# Side-chain changes in a nanobody against a Paenibacillus activator domain

A glutamate in a short loop between helices marks this site on a bacterial transcriptional activator domain-containing protein from an unclassified Paenibacillus. The binder is a 125-residue nanobody (VHH), and numbering runs sequentially along each chain. All structures and binding changes are computational predictions, unconfirmed by measurement.

Target sequence: MTKAVNTYQRIVELHPYHEPGYLALMEFYNRLGELSFVQEQNEKLRSLLWQDLKLTPSPKVERWYANWKRLYT

Starting binder: QVQLVETGGGLVQTGGSLRLSCKASGRTSSILVAGWFRQAPGKERDFVAKIKYSDGSTTYADSVKGRFTISRDNASNMVYLLMNNLKPEDTAVYYCAAAARVRGSFSPNGTAVYWGQGTQVTVSS

Predicted complex (target, then binder):
Amino acid sequence: MTKAVNTYQRIVELHPYHEPGYLALMEFYNRLGELSFVQEQNEKLRSLLWQDLKLTPSPKVERWYANWKRLYT
Amino acid sequence: QVQLVETGGGLVQTGGSLRLSCKASGRTSSILVAGWFRQAPGKERDFVAKIKYSDGSTTYADSVKGRFTISRDNASNMVYLLMNNLKPEDTAVYYCAAAARVRGSFSPNGTAVYWGQGTQVTVSS
């Protein structure tokens, strides 16, 4: 696991609604080929935003994930 | 591990045609699926078409069915999008994408999605 992943993991731990941090993790896990970890970050962000704030992720994050997943389905 | 570069964008009148090209380089034998997405002004990136390398099967967004054709040339590592009967609503930056196997992933069958830089298509009325 690279030092960049540890950095972004720490950012989202300290700032659990920081969507750019989650997006960076998803992009990084994508480059590593770790599909389940990409899915996990999206699920984590979506759950936290809804449970705590009654929000959904921004269009940027929603579309990144949808487009990423589209090639596999 | 895979690089994608789009070409072929430009200005065309309504009803016209264009063919976009996507050149793949790097570990191109690892590519499993290639596709095209587009991003219209003020909108997010949306799916256009994809082609599976294993069996050649194609999938299209409803808005382009019957007008657009995705194809590939394995020998040249090219993926094409032939766009016929273009409409002003087809105006967008078009992005090539590919899903490919990744060397060294922890998971078996690890795969990643790669994106090109995009090429502008403008359809005038």

Initially, the binder's CDR3 meets the target from Asn30 to that glutamate, Glu34, and at Trp68, Leu71 and Tyr72. Its framework and CDR2 mainly contact the helix carrying target Arg63, Asn67 and Arg70.

## CDR3 near target Asn30 and Gly33

A112H in the binder is expected to lower affinity sharply. Binder Ala112 rests against target Asn30, whereas the histidine mutant has no reliable pose. A rigid ring may fit poorly here.

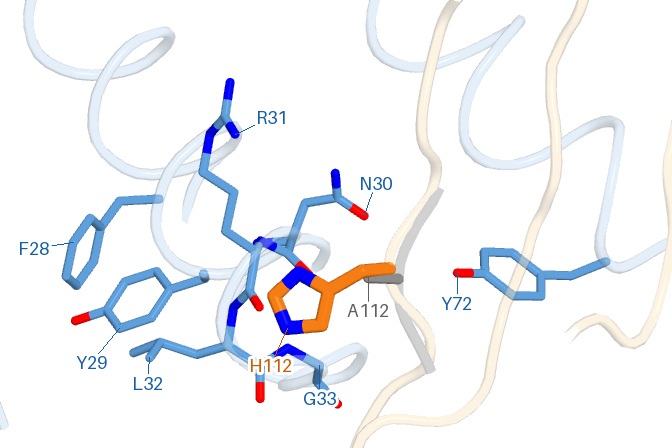
A112H, laid onto the earlier pose near target Asn30 and Arg31, with the old side chain gray, the new one orange and target residues blue. Throughout, dashed lines are the polar contacts of just the one model drawn; only those that persist from model to model count as bonds in the text.

With G110F, the binder is predicted to grip the target far worse. Binder Gly110 only grazes target Gly33, and the mutant cannot be placed with confidence. The loop may need glycine's flexibility or lack room for a ring.

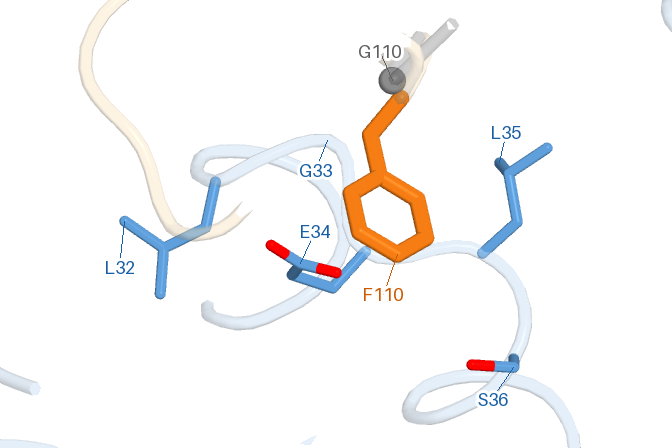
G110F, laid onto the earlier pose near target Gly33 and Glu34.

The F106W+G110S mutant's affinity is estimated to be lower than that of the best design so far, still the starting binder. Binder Ser110 packs against target Gly33, but Trp106 loses phenylalanine's packing and backbone hydrogen bond with target Glu34. That loss may matter, although the two changes are not separated.

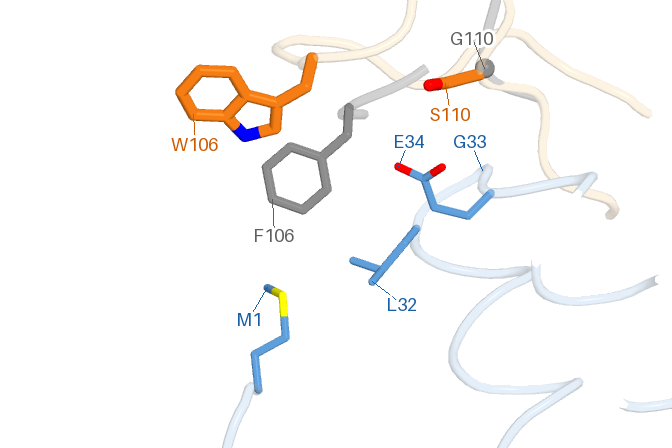
F106W+G110S near target Leu32, Gly33 and Glu34.

The A99L+A112Q mutant is predicted to gain affinity, and both changes are carried forward. Binder Leu99 keeps alanine's contact with target Leu71 and reaches Tyr72, while Gln112 adds target Arg31 to the Asn30 contact. The longer side chains plausibly cover more surface, offsetting the lost packing of binder Val102 on target Gly33 and binder Phe106 on target Glu34. Neither change can be credited alone.

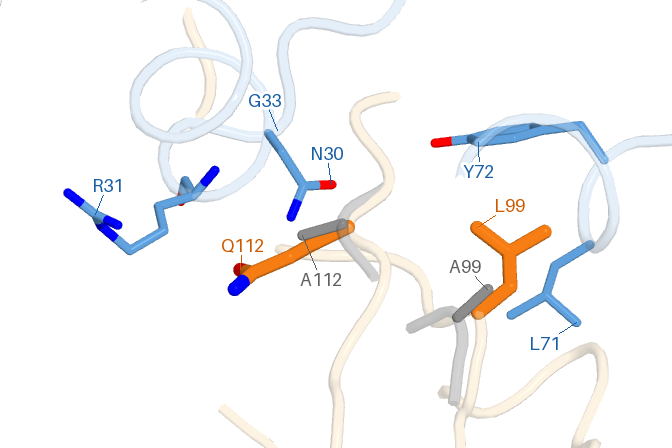
A99L+A112Q beside target Asn30, Arg31, Leu71 and Tyr72.

## CDR3 along target Leu32 to Glu34

Bearing S105H, the binder is modelled to bind more strongly, and this mutant becomes the best design so far. Binder Ser105 lay against target Gly33. His105 instead packs against target Thr2 and Leu32, and its backbone hydrogen-bonds to the Leu32 backbone and to Glu34. Binder Phe106 also regains its packing on target Glu34 and reaches Phe37, so the histidine may help seat this whole stretch.

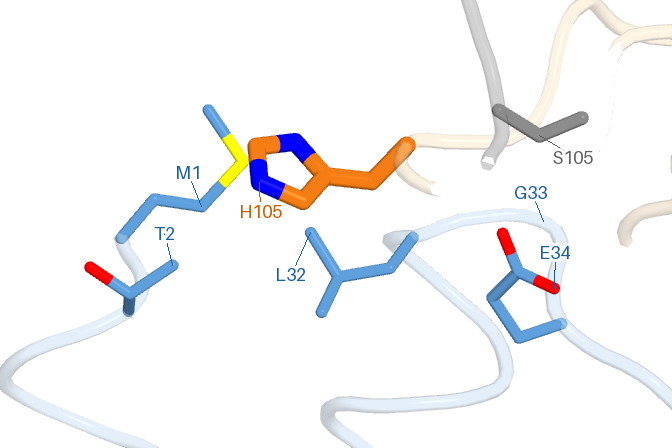
S105H beside target Thr2, Leu32 and Glu34.

Compared with the best design so far, the binder carrying F106L+S107R shows a large predicted loss of affinity. Binder Phe106 and Ser107 both hydrogen-bond to target Glu34 through their backbones, as does the serine hydroxyl. No dependable pose emerges for the mutant. Arginine complements the glutamate's charge but may be too long to replace serine, and the leucine could also be responsible.

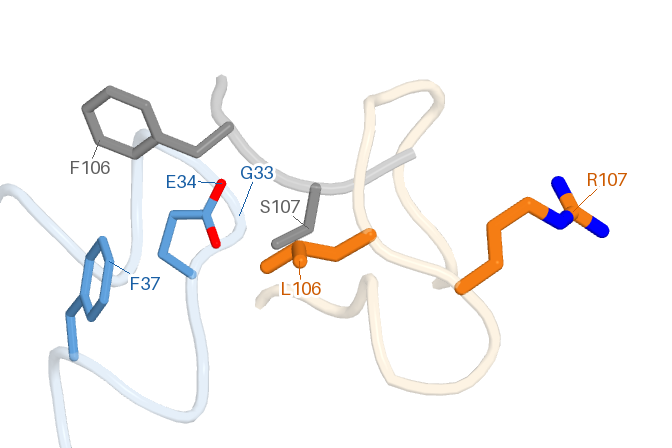
F106L+S107R, laid onto the earlier pose near target Glu34 and Phe37.

T111Y in the binder is expected to lower affinity. Binder Tyr111 keeps the backbone hydrogen bond to target Gly33 and the packing on Tyr72, and it also reaches Leu35. However, threonine's hydrogen bond to Tyr72 disappears, suggesting that a short polar side chain is worth more here than added bulk.

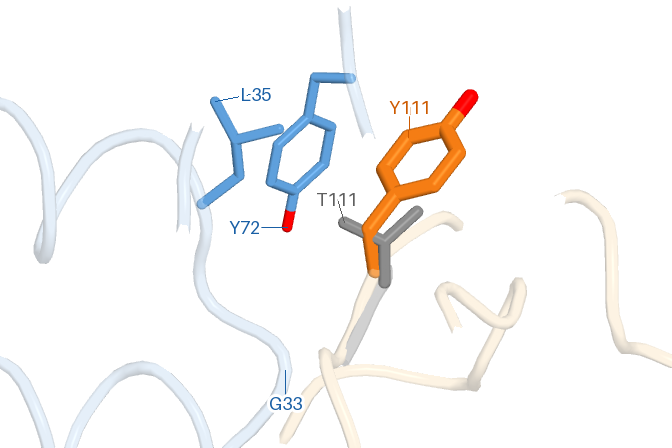
T111Y beside target Gly33, Leu35 and Tyr72.

With G110R, the binder is predicted to grip the target much less well. Where glycine made little contact, binder Arg110 forms a salt bridge with target Glu34 and a hydrogen bond to the Leu32 backbone. Meanwhile, binder His105 loses its hold on target Thr2 and Leu32. As with phenylalanine, a large side chain at 110 may disturb the loop.

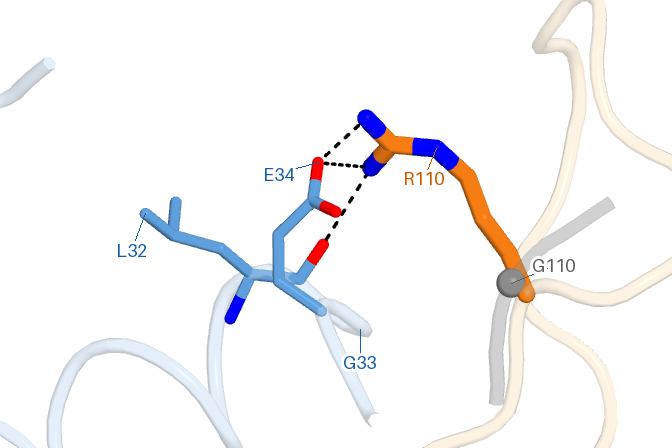
G110R beside target Leu32, Gly33 and Glu34.

The F106K mutant's affinity is estimated to be below that of the best design so far. Despite its opposite charge, binder Lys106 scarcely meets target Glu34, and phenylalanine's backbone hydrogen bond and packing on Glu34 and Phe37 are gone. Binder His105 shifts away from target Thr2 toward Gly33. A flexible, charged chain seems a poor substitute for the ring.

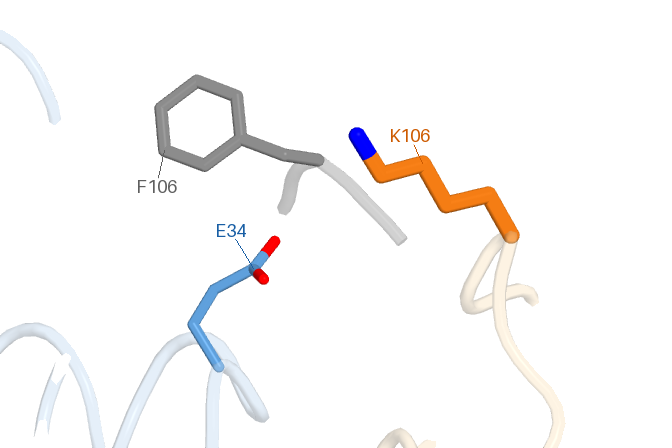
F106K near target Glu34, with the old binder laid onto the new pose.

The F106W mutant is predicted to lose much of its affinity. Binder Trp106 only brushes target Glu34 and no longer reaches Phe37. His105 leaves target Thr2 and Leu32, although binder Lys50 picks up contact with target Leu71. Together with the earlier tryptophan mutant, this suggests that the site suits phenylalanine's particular size and shape.

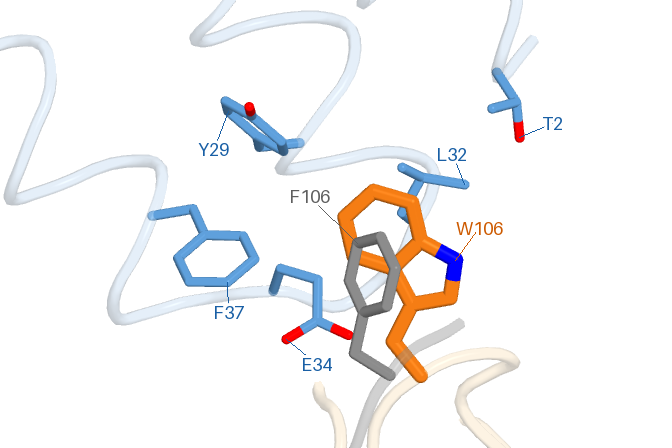
F106W near target Leu32, Glu34 and Phe37.

Bearing G104A, the binder is modelled to bind with roughly unchanged strength, and the change is not kept. Binder Gly104 skims target Leu32 to Glu34, whereas alanine packs against Gly33. Binder His105 again loses its Thr2 and Leu32 contacts, so their loss alone is unlikely to explain the preceding declines.

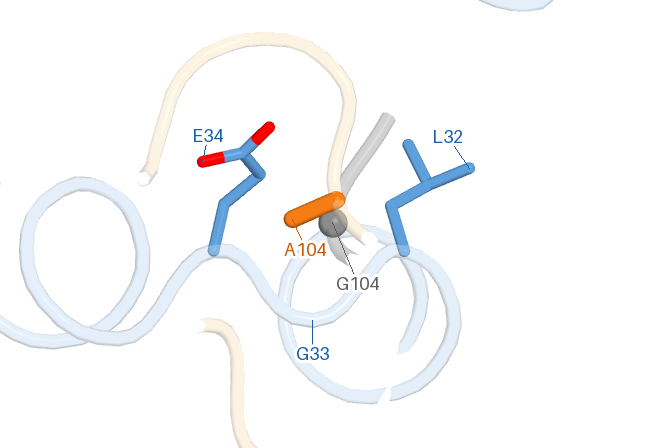
G104A beside target Leu32, Gly33 and Glu34.

## The patch at target Trp68, Leu71 and Tyr72

Relative to the best design so far, the binder carrying L99I shows a steep predicted fall in affinity. Binder Leu99 lies against target Leu71 and Tyr72, but its isomer gives no trustworthy pose. Since alanine was also accommodated, isoleucine's branching next to the backbone may be the obstacle.

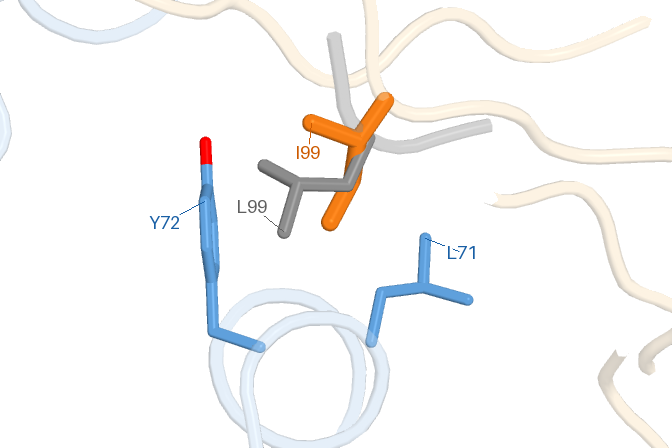
L99I beside target Leu71 and Tyr72.

S107N+V113T in the binder is expected to reduce affinity greatly. Binder Ser107 hydrogen-bonds to target Glu34, while Val113 packs against target Trp68, Leu71 and Tyr72 and bonds through its backbone to Asn30. The mutant's placement is uncertain. Asparagine may disrupt the serine's geometry, or threonine's hydroxyl may be unwelcome in the hydrophobic patch.

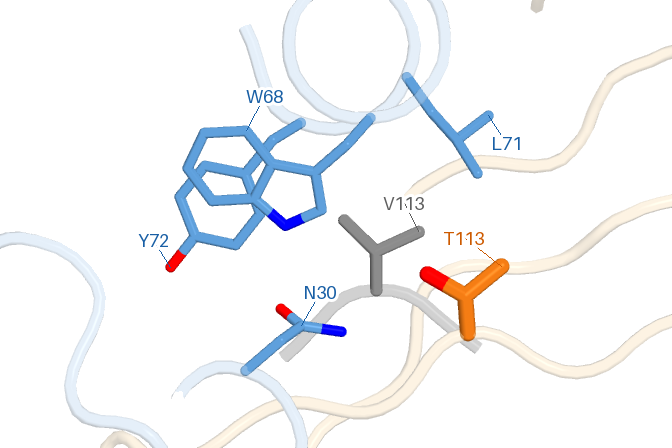
V113T beside target Trp68, Leu71 and Tyr72.

With T111A+V113D, the binder is predicted to grip far more weakly. No reliable pose results. Alanine removes the hydroxyl that binder Thr111 offers target Tyr72, and aspartate brings a charge to valine's nonpolar contact. Either could be costly.

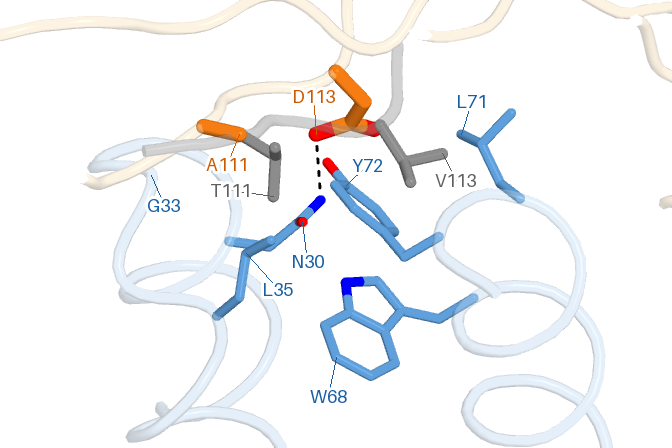
T111A+V113D near target Gly33, Trp68, Leu71 and Tyr72.

The V113N mutant's affinity is estimated to be far below that of the best design so far. This single change is enough to leave the pose unresolved. Even an uncharged amide appears ill suited to replace binder Val113 against target Trp68, Leu71 and Tyr72.

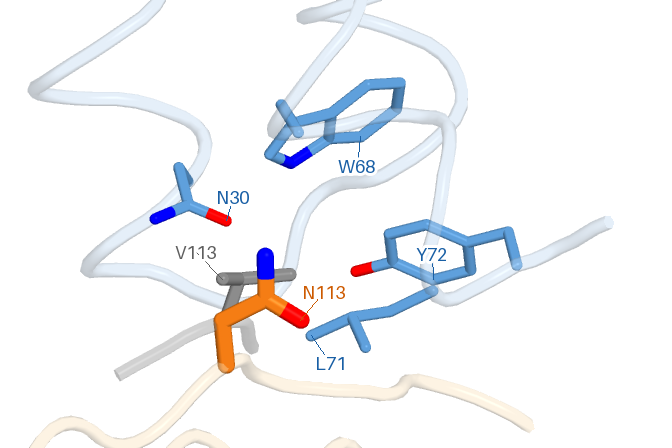
V113N beside target Asn30, Trp68, Leu71 and Tyr72.

The V113R mutant is predicted to lose affinity heavily. It too lacks a credible pose, plausibly because arginine is both long and charged where valine packed compactly. Every replacement tried at binder position 113 is more polar than valine, so other hydrophobic residues remain untested.

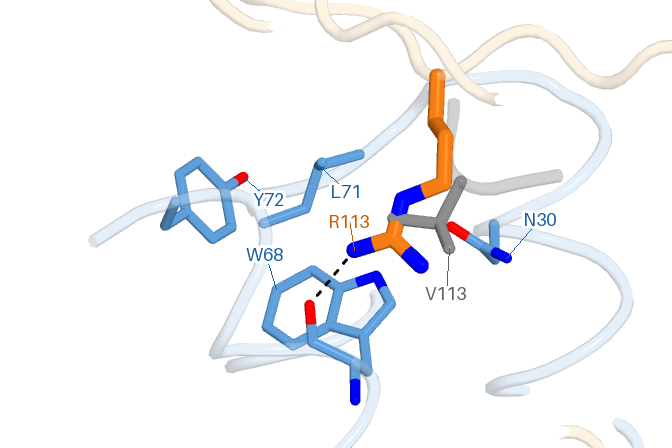
V113R beside target Asn30, Trp68, Leu71 and Tyr72.

## The interface as a whole

The best design overall carries A99L+S105H+A112Q. Its interface is confidently modelled, and its predicted affinity is far above that of the starting binder.

Final binder: QVQLVETGGGLVQTGGSLRLSCKASGRTSSILVAGWFRQAPGKERDFVAKIKYSDGSTTYADSVKGRFTISRDNASNMVYLLMNNLKPEDTAVYYCAALARVRGHFSPNGTQVYWGQGTQVTVSS

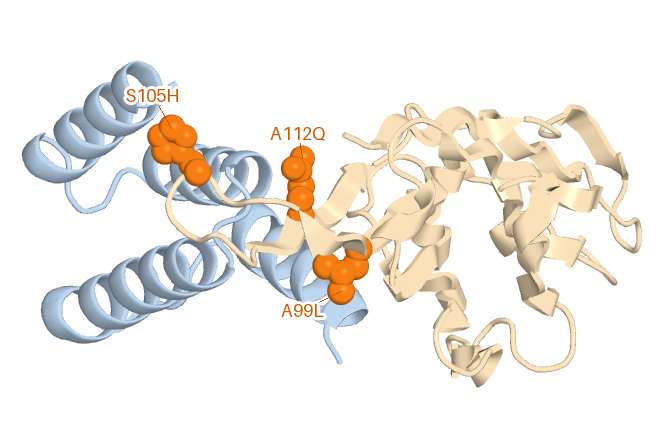
The final complex, with the target pale blue, the binder pale orange and side chains that differ from the start as orange spheres.

The predictions favor a CDR3 that covers the target's hydrophobic patch while hydrogen-bonding along its loop. At target Trp68, Leu71 and Tyr72, they favor compact, nonpolar Val113 in the binder, flanked by Leu99 and the small hydroxyl-bearing Thr111. Flexible, polar Gln112 lies against target Asn30 and Arg31, though its benefit is seen only together with Leu99. Along the target loop, they favor histidine at binder position 105, a phenyl ring at 106, a small hydrogen-bond donor at 107 and glycine at 110. The framework contacts, including the salt bridge from binder Asp46 to target Arg63, persist, but those positions were never varied.

The changes to avoid in the binder are polar or charged residues at 113, isoleucine at 99, tryptophan at 106 and bulky rings at 110, 111 or 112. Positive charge placed near target Glu34 is also disfavored in every mutant that carries it, even when a salt bridge forms.